# Side-chain swaps in a minibinder against a nuclear transport factor 2 family protein

The binder covers a surface made mostly of loops on its target, a nuclear transport factor 2 family protein from Hyphomicrobiales. This surface includes a proline-rich hydrophobic stretch, a short helix with the loop that follows it, and a more polar loop bearing an arginine.

Target sequence: MPMFEDQIWRSEERLWLEGPAAYGELLHELCVMVFPAPVGILQGDAIIESLRGVPRWQGVTMTDKLLREPNSDTAMLAYKAEGRRQGSPPYHAYCSSSYVRRGDRWQMTHHQQTPAG

Starting binder, 64 residues in four helices: MTRKEELIEKIREVQKSLGMEEEFEKNEEKLKKFSVEDLENILIFVRGGMNLDVVIEILYKKKQ

Predicted starting complex, target first:
């Protein structure tokens, strides 16, 4: 029974909606994030710095959701995101993420966004 | 209005909607020096929630 699937999807949602404290809780210390050129690969403090002072998303809808578990300690996600903020058009992206289990916690090891227009 | 001017205005509108127009103003002269292609990318990333200063700094480092 994949009890962790809901926890992992909730963690993904929190990373869209919540501020730096959630990142400190939910990101693995070796996490990397990948964006289109020219931003490219972000890691370490650059991940948090890229969001400095920017209001978080007020809502997110995740569709086309897939979760795969290559073993009991790893998970991979793919989905289409719609991020929403008051006063702006919705942001759309195809996303993928990976998580590893550390005891009773799951921490993100990879995230990427492909903006979809 | 030129294409560059349009893109810069769109970036300003994003920053204003986020309450970050002061950050736009501080960077406005730098933005005028980017190509159309760079401005299109900057617009994509700020619409996607990245800090304008950070995106600009990344583009400057890529040109080194």
């Amino acid at each position: 029974m994949p009890m962790f699937e809901d926890q992992i999807w909730r963690s993904e949602e929190r990373l869209w909606l919540e501020g730096p404290a959630a990142y400190g809780e939910l990101l693995h210390e070796l996490c990397v994030m990948v964006f289109p050129a020219p931003v490219g690969i972000l890691q370490g403090d650059a991940i948090i710095e890229s969001l400095r002072g920017v209001p978080r998303w007020q809502g997110v809808t995740m569709t086309d959701k897939l979760l795969r578990e290559p073993n009991s300690d790893t998970a991979m996600l793919a989905y289409k995101a719609e991020g929403r903020r008051q006063g702006s058009p919705p942001y759309h992206a195809y996303c993928s993420s990976s998580y590893v289990r550390r005891g009773d916690r799951w921490q993100m090891t990879h995230h990427q966004q492909t903006p979809a227009g | 209005m030129t294409r560059k001017e349009e893109l810069i205005e769109k970036i300003r509108e994003v920053q204003k909607s986020l309450g970050m127009e002061e950050e736009f103003e501080k960077n406005e002269e730098k933005l005028k020096k980017f190509s159309v292609e760079d401005l299109e990318n900057i617009l994509i990333f700020v619409r996607g929630g990245m800090n304008l200063d950070v995106v600009i700094e990344i583009l400057y480092k890529k040109k080194q």

All structures and effects on binding here are computed rather than measured, and may be mistaken. Each mutant is built on and compared with the template, the best design up to that point.

## Q15A

Q15, in the binder's first helix, has no steady contact with the target. Its swap to alanine is predicted to be strongly deleterious, and the model finds no reliable bound arrangement. Interface contacts do not explain the loss, though the glutamine may support the binder's own fold.

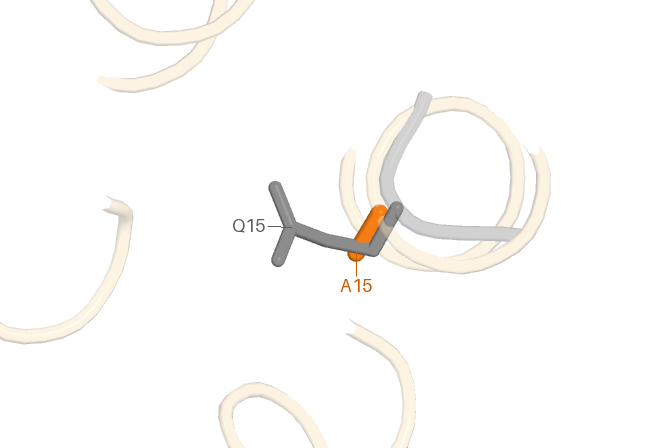
Close-up of Q15A, with the old side chain gray and the new one orange; target residues, blue in these views, are too distant to be drawn here. Only one of the repeated predictions is pictured each time, with dashes for its possible hydrogen bonds; the text goes by what most predictions agree on, which may be fewer bonds.

## G49W and L59V

The binder's loop residue G49 grazes the target's S50, L51, V54, W57 and R85, while L59 in helix 4 rests on the target's P38. With both swaps, the mutant is far less likely to bind, by the model. It has no dependable docked position. Tryptophan may crowd the space around the glycine, but the shorter valine could also contribute.

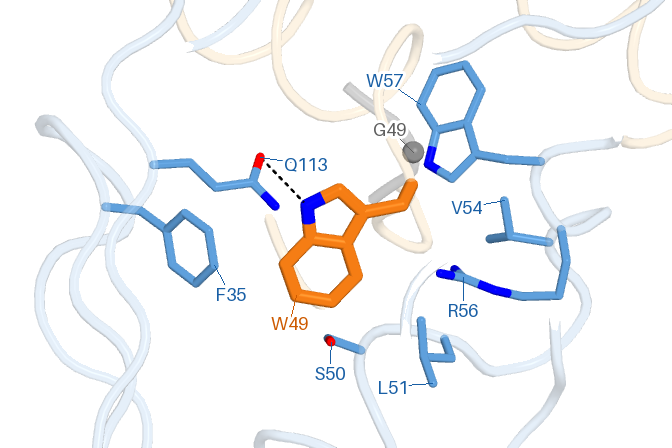
G49W with target residues including S50, L51, V54 and W57.

## S17A

S17, in the binder's first helix, hydrogen-bonds to the target's S88. Removing its hydroxyl is predicted to be neutral, and the template stays. The alanine lies against the target's G87, which suggests that the hydrogen bond is dispensable or that this small contact offsets it.

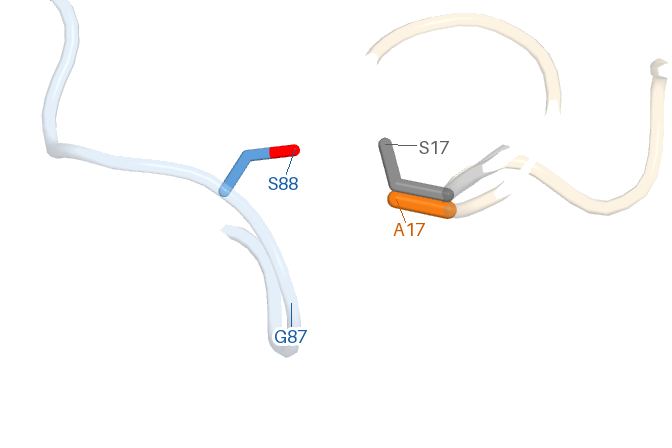
S17A with the target's G87 and S88.

## S17A and L59F

This mutant changes both the serine bonded to the target's S88 and the leucine on the target's P38. The pair is expected to help, and both swaps enter the template.

A17 again meets the target's G87, and F59 keeps the contact with P38. The binder's L18 gains the target's V54 and its I58 gains P38, while its N41 loses P38 and its F45 loses A37 and P38. Since S17A alone makes little difference, the benefit probably comes from F59, whose ring may cover the proline better than leucine does.

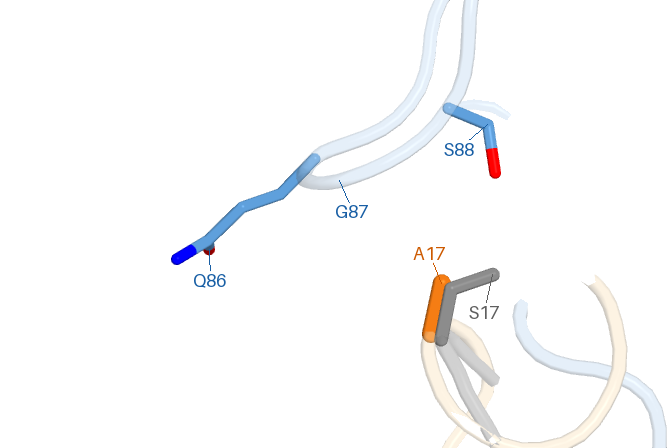
S17A with the target's Q86, G87 and S88.

## M50K and F59Y

The binder's loop residue M50 nestles against the target's F35 and V39, and its F59 sits on P38. Together, these swaps are expected to hurt badly. K50 touches the target's F35, S50 and L51 but not V39, Y59 stays on P38, and the binder's F45 picks up F35. A charge in a hydrophobic site is a plausible cause, although the tyrosine's effect cannot be separated.

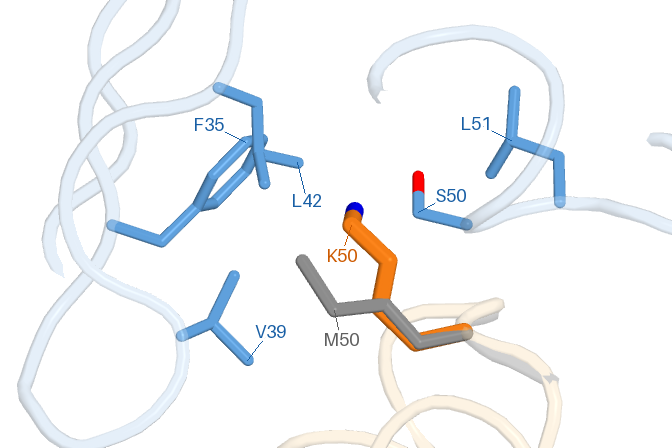
M50K with the target's F35, V39, L42, S50 and L51.

## G49M

Here the only change is to the binder's G49, which lightly brushes the target near V54 and W57. Methionine is predicted to be highly deleterious, leaving no convincing complex. Even a flexible side chain seems not to suit this spot, either for lack of room or because the loop needs a backbone shape that favors glycine.

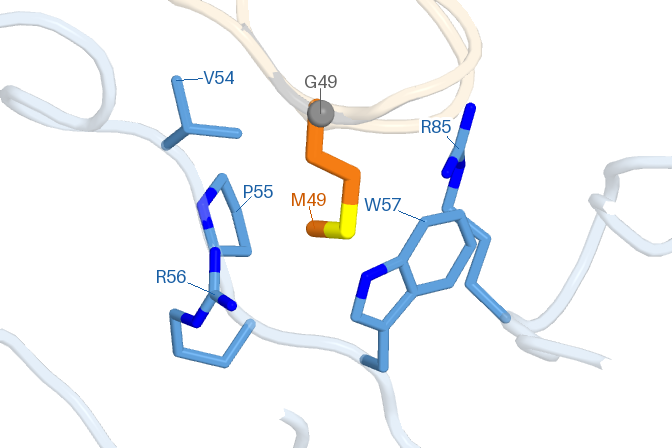
G49M with the target's V54, P55, R56, W57 and R85.

## N51F

The binder's loop residue N51 forms a backbone-to-backbone hydrogen bond with the target's S50 and also bonds to the backbone of R52. By the model, the phenylalanine mutant is much less likely to bind, and its placement on the target is uncertain. The ring cannot replace the amide's hydrogen bonding, and its bulk may also disturb the backbone pairing.

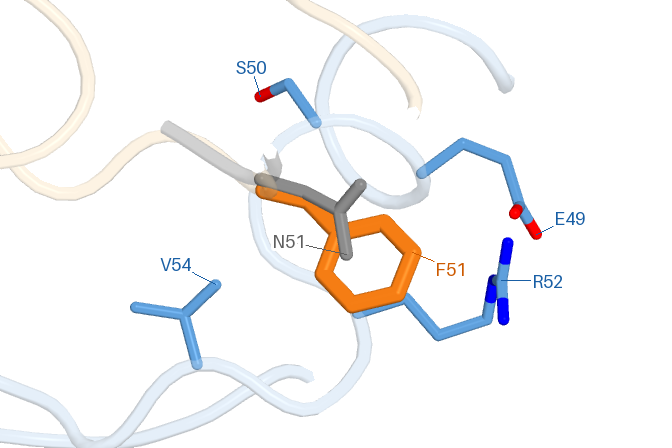
N51F with the target's E49, S50, R52 and V54.

## F45M

In the template, F45 of helix 3 lies on the target's P36 and V39. The swap to methionine is expected to hurt. M45 keeps both partners, though the binder's L18 loses the target's V54. A flat, rigid ring probably fills this hydrophobic patch better than a flexible chain.

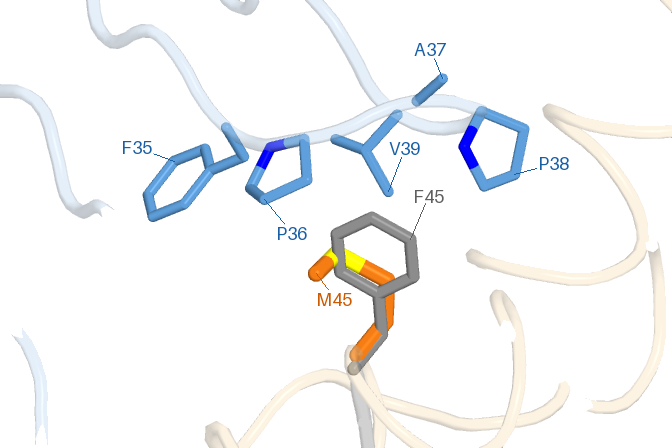
F45M with the target's F35 through V39.

## A17Q and L18F

In the binder's first helix, A17 touches the target's G87, and L18 contacts its V54, P55 and R85. Enlarging both is predicted to be strongly deleterious. Q17 hydrogen-bonds to the target's G87 backbone and to S88, which it also leans on, while F18 retains all of the leucine's partners. These contacts do not account for the result, and either swap could be responsible.

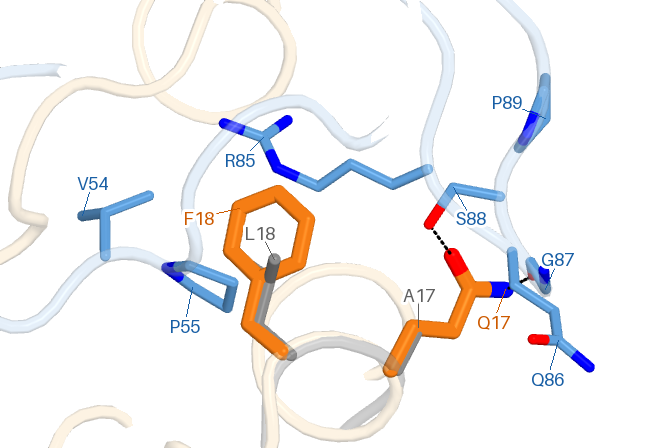
L18F and A17Q with the target's V54, P55 and R85 through P89.

## I44M

I44, in the binder's third helix, presses against the target's P115. With methionine there, the design is more likely to bind, by the model, and it becomes the template. M44 keeps P115 and adds the target's P36. The longer, unbranched side chain appears to bridge the two prolines, whose rings offer nonpolar surface.

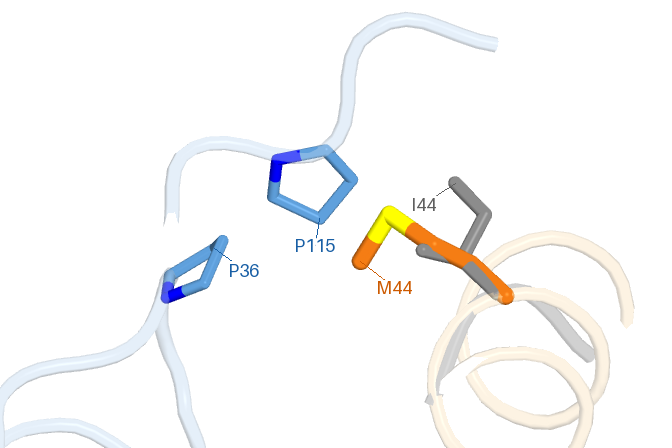
I44M with the target's P36 and P115.

## L18D and G49R

Two charges are introduced, replacing the binder's L18, which lies on the target's V54, P55 and R85, and its G49, which only skims the surface. The combination is expected to hurt severely.

D18 touches the target's P55 and forms a salt bridge with R85. R49 spreads along the target's V54 through W57 and hydrogen-bonds to the backbone of P55 and R56, but also lies against the like-charged R85. Repulsion may add to the cost, but since uncharged methionine also does poorly, the loss of glycine is the likelier cause.

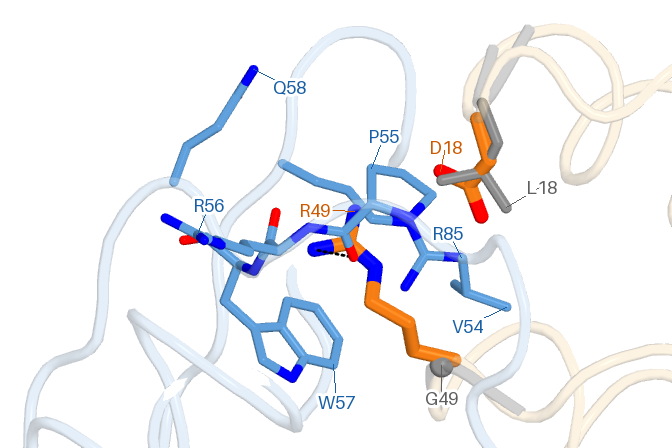
G49R and L18D with the target's V54 through Q58 and R85.

## F45Y and V46K

These swaps alter neighbors in the binder's third helix: F45, on the target's P36 and V39, and V46, in faint contact with its R85. The model rates this mutant far less likely to bind and cannot place it with confidence. A hydroxyl in the hydrophobic patch or a lysine near the arginine could each be unfavorable.

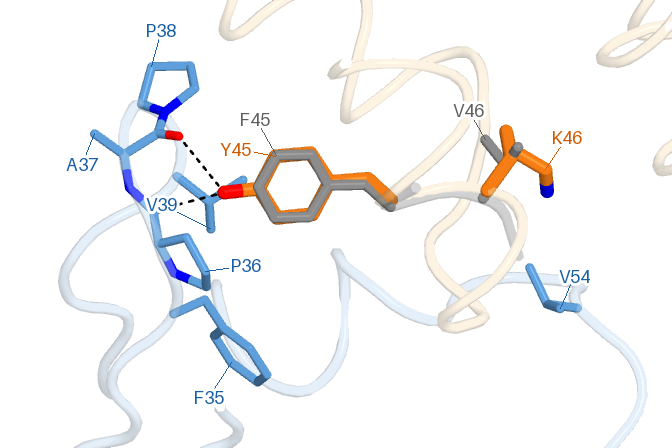
F45Y and V46K with the target's F35 through V39 and V54.

## A17G

This swap removes the binder methyl group that touches the target's G87. The predicted effect is neutral, so the template keeps alanine. G17 only grazes the target's Q86 and G87, and the binder's L18 loses the target's V54. Neither lost contact appears to matter much.

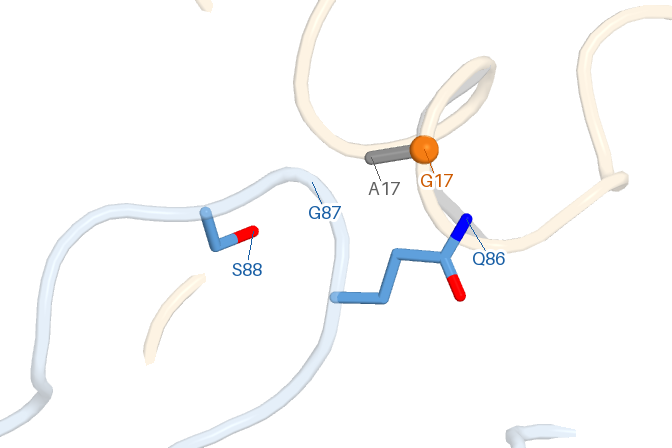
A17G with the target's Q86, G87 and S88.

## M44I and G49Q

The binder's M44, spanning the target's P36 and P115, reverts to isoleucine, and the lightly touching G49 becomes glutamine. A strongly deleterious effect is predicted.

I44 reaches only P115. Q49 contacts the target's V54, R56 and W57, and hydrogen-bonds to R85 and the P55 backbone. The reversion gives up an earlier gain, but the size of the drop suggests that replacing the glycine is also costly, despite the new bonds.

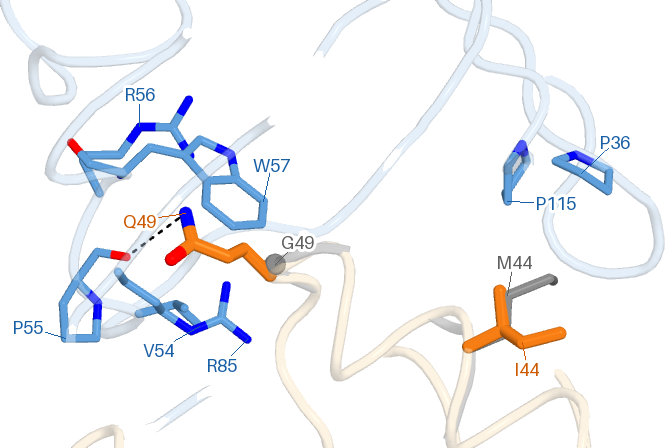
G49Q and M44I with the target's P36, V54 through W57, R85 and P115.

## M44E and I58P

The binder's M44 contacts the target's P36 and P115, and I58 in helix 4 contacts its P38 and V39. Swapping both is expected to hurt greatly, and no trustworthy bound structure emerges. Glutamate brings a charge to nonpolar rings, and proline tends to break helices, so either could explain the loss.

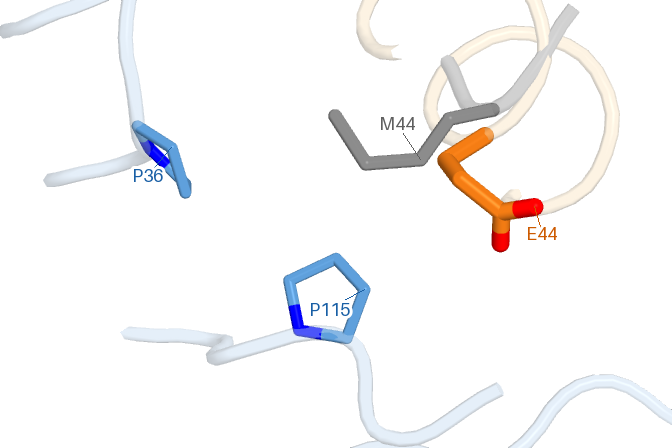
M44E with the target's P36 and P115.

## M50N

The binder's M50, which sits against the target's F35 and V39, is changed on its own. Asparagine makes the design much less likely to bind, by the model. N50 hydrogen-bonds to the target's S50 but loses both hydrophobic partners, while the binder's F45 gains F35. Together with the lysine mutant, this points to a need for a nonpolar side chain here.

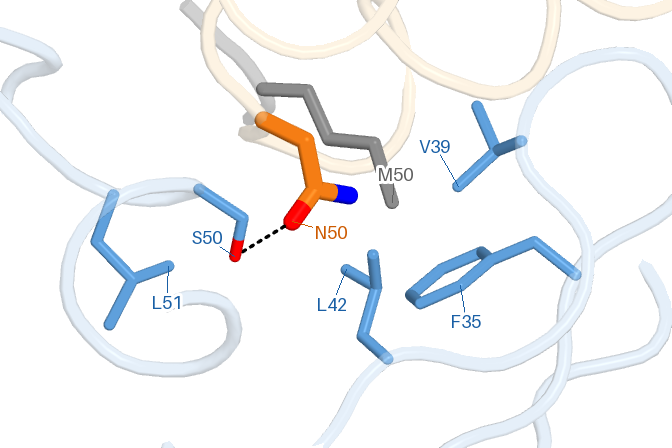
M50N with the target's F35, V39, L42, S50 and L51.

## L18D and F59I

The binder's L18 contacts the target's V54, P55 and R85, and its F59 covers P38. This pair of swaps is predicted to be beneficial, and both are carried forward.

D18 gives up the target's V54, keeps P55 and forms a salt bridge with R85. I59 stays on P38. The binder's N41 regains P38 and its F45 regains A37 and P38, while its I58 loses P38. The charge pairing, the repacking around the proline or both may be responsible. The result also supports G49R as the main problem in the earlier aspartate mutant.

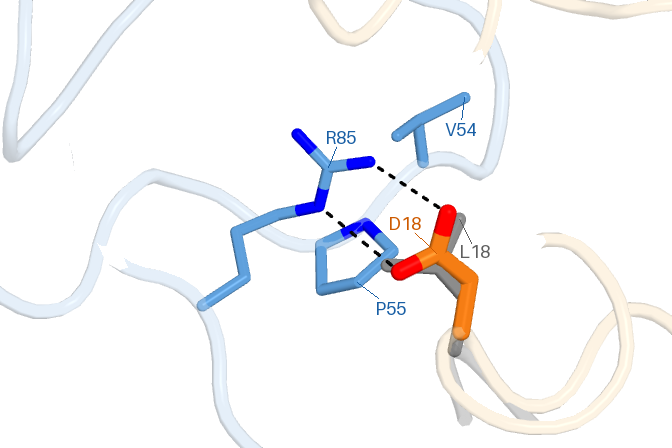
L18D with the target's V54, P55 and R85.

## A17S

The binder's A17, next to the target's G87, returns to serine. This is expected neither to help nor to hurt, and alanine is retained. S17 touches G87 without recovering its hydrogen bond to the target's S88, consistent with a position that tolerates several small residues.

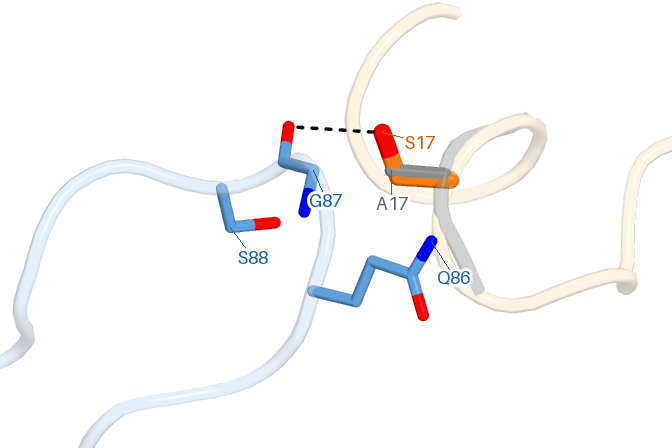
A17S with the target's Q86, G87 and S88.

## The resulting design

The best design overall carries S17A, L18D, I44M and L59I relative to the start. By the model, it is far more likely to bind than the starting binder, and its interface is predicted with confidence.

Final sequence: MTRKEELIEKIREVQKADGMEEEFEKNEEKLKKFSVEDLENILMFVRGGMNLDVVIEIIYKKKQ

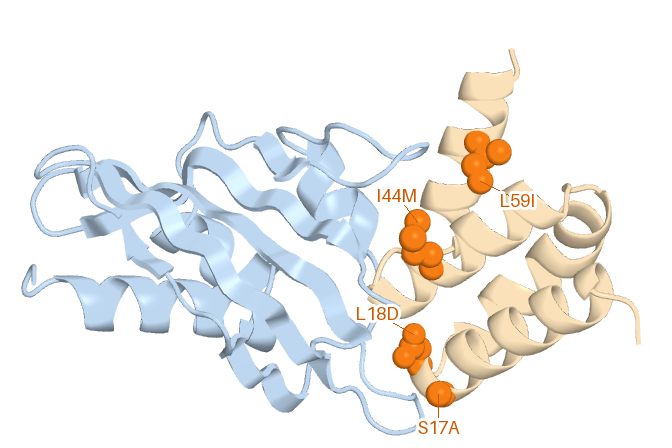
The whole final complex, with the target pale blue, the binder pale orange and the side chains that differ from the start as orange spheres.

## What the target wants from a binder

The predictions favor hydrophobic cover over the target's F35 through V39. On the binder, this means methionine at 44 to span the target's P36 and P115, phenylalanine at 45, methionine at 50, and nonpolar residues at 58 and 59. Isoleucine and phenylalanine at 59 each appear in an improved design.

In the binder's loop, the model prefers glycine at 49 and asparagine at 51, which bonds to the backbone of the target's S50 and R52. The target's R85 pairs with the backbone of binder residues 46 and 47 and with aspartate at 18, although the aspartate's benefit is not isolated. Small residues serve about equally well at binder position 17.

The predictions argue against any of the tested replacements for the binder's G49, polar or charged residues in its hydrophobic patch, and a bulky ring at 51. They also favor keeping the binder's Q15, despite its lack of steady target contact. New hydrogen bonds alone are a poor guide, since several mutants gain them and are still predicted to be much less likely to bind.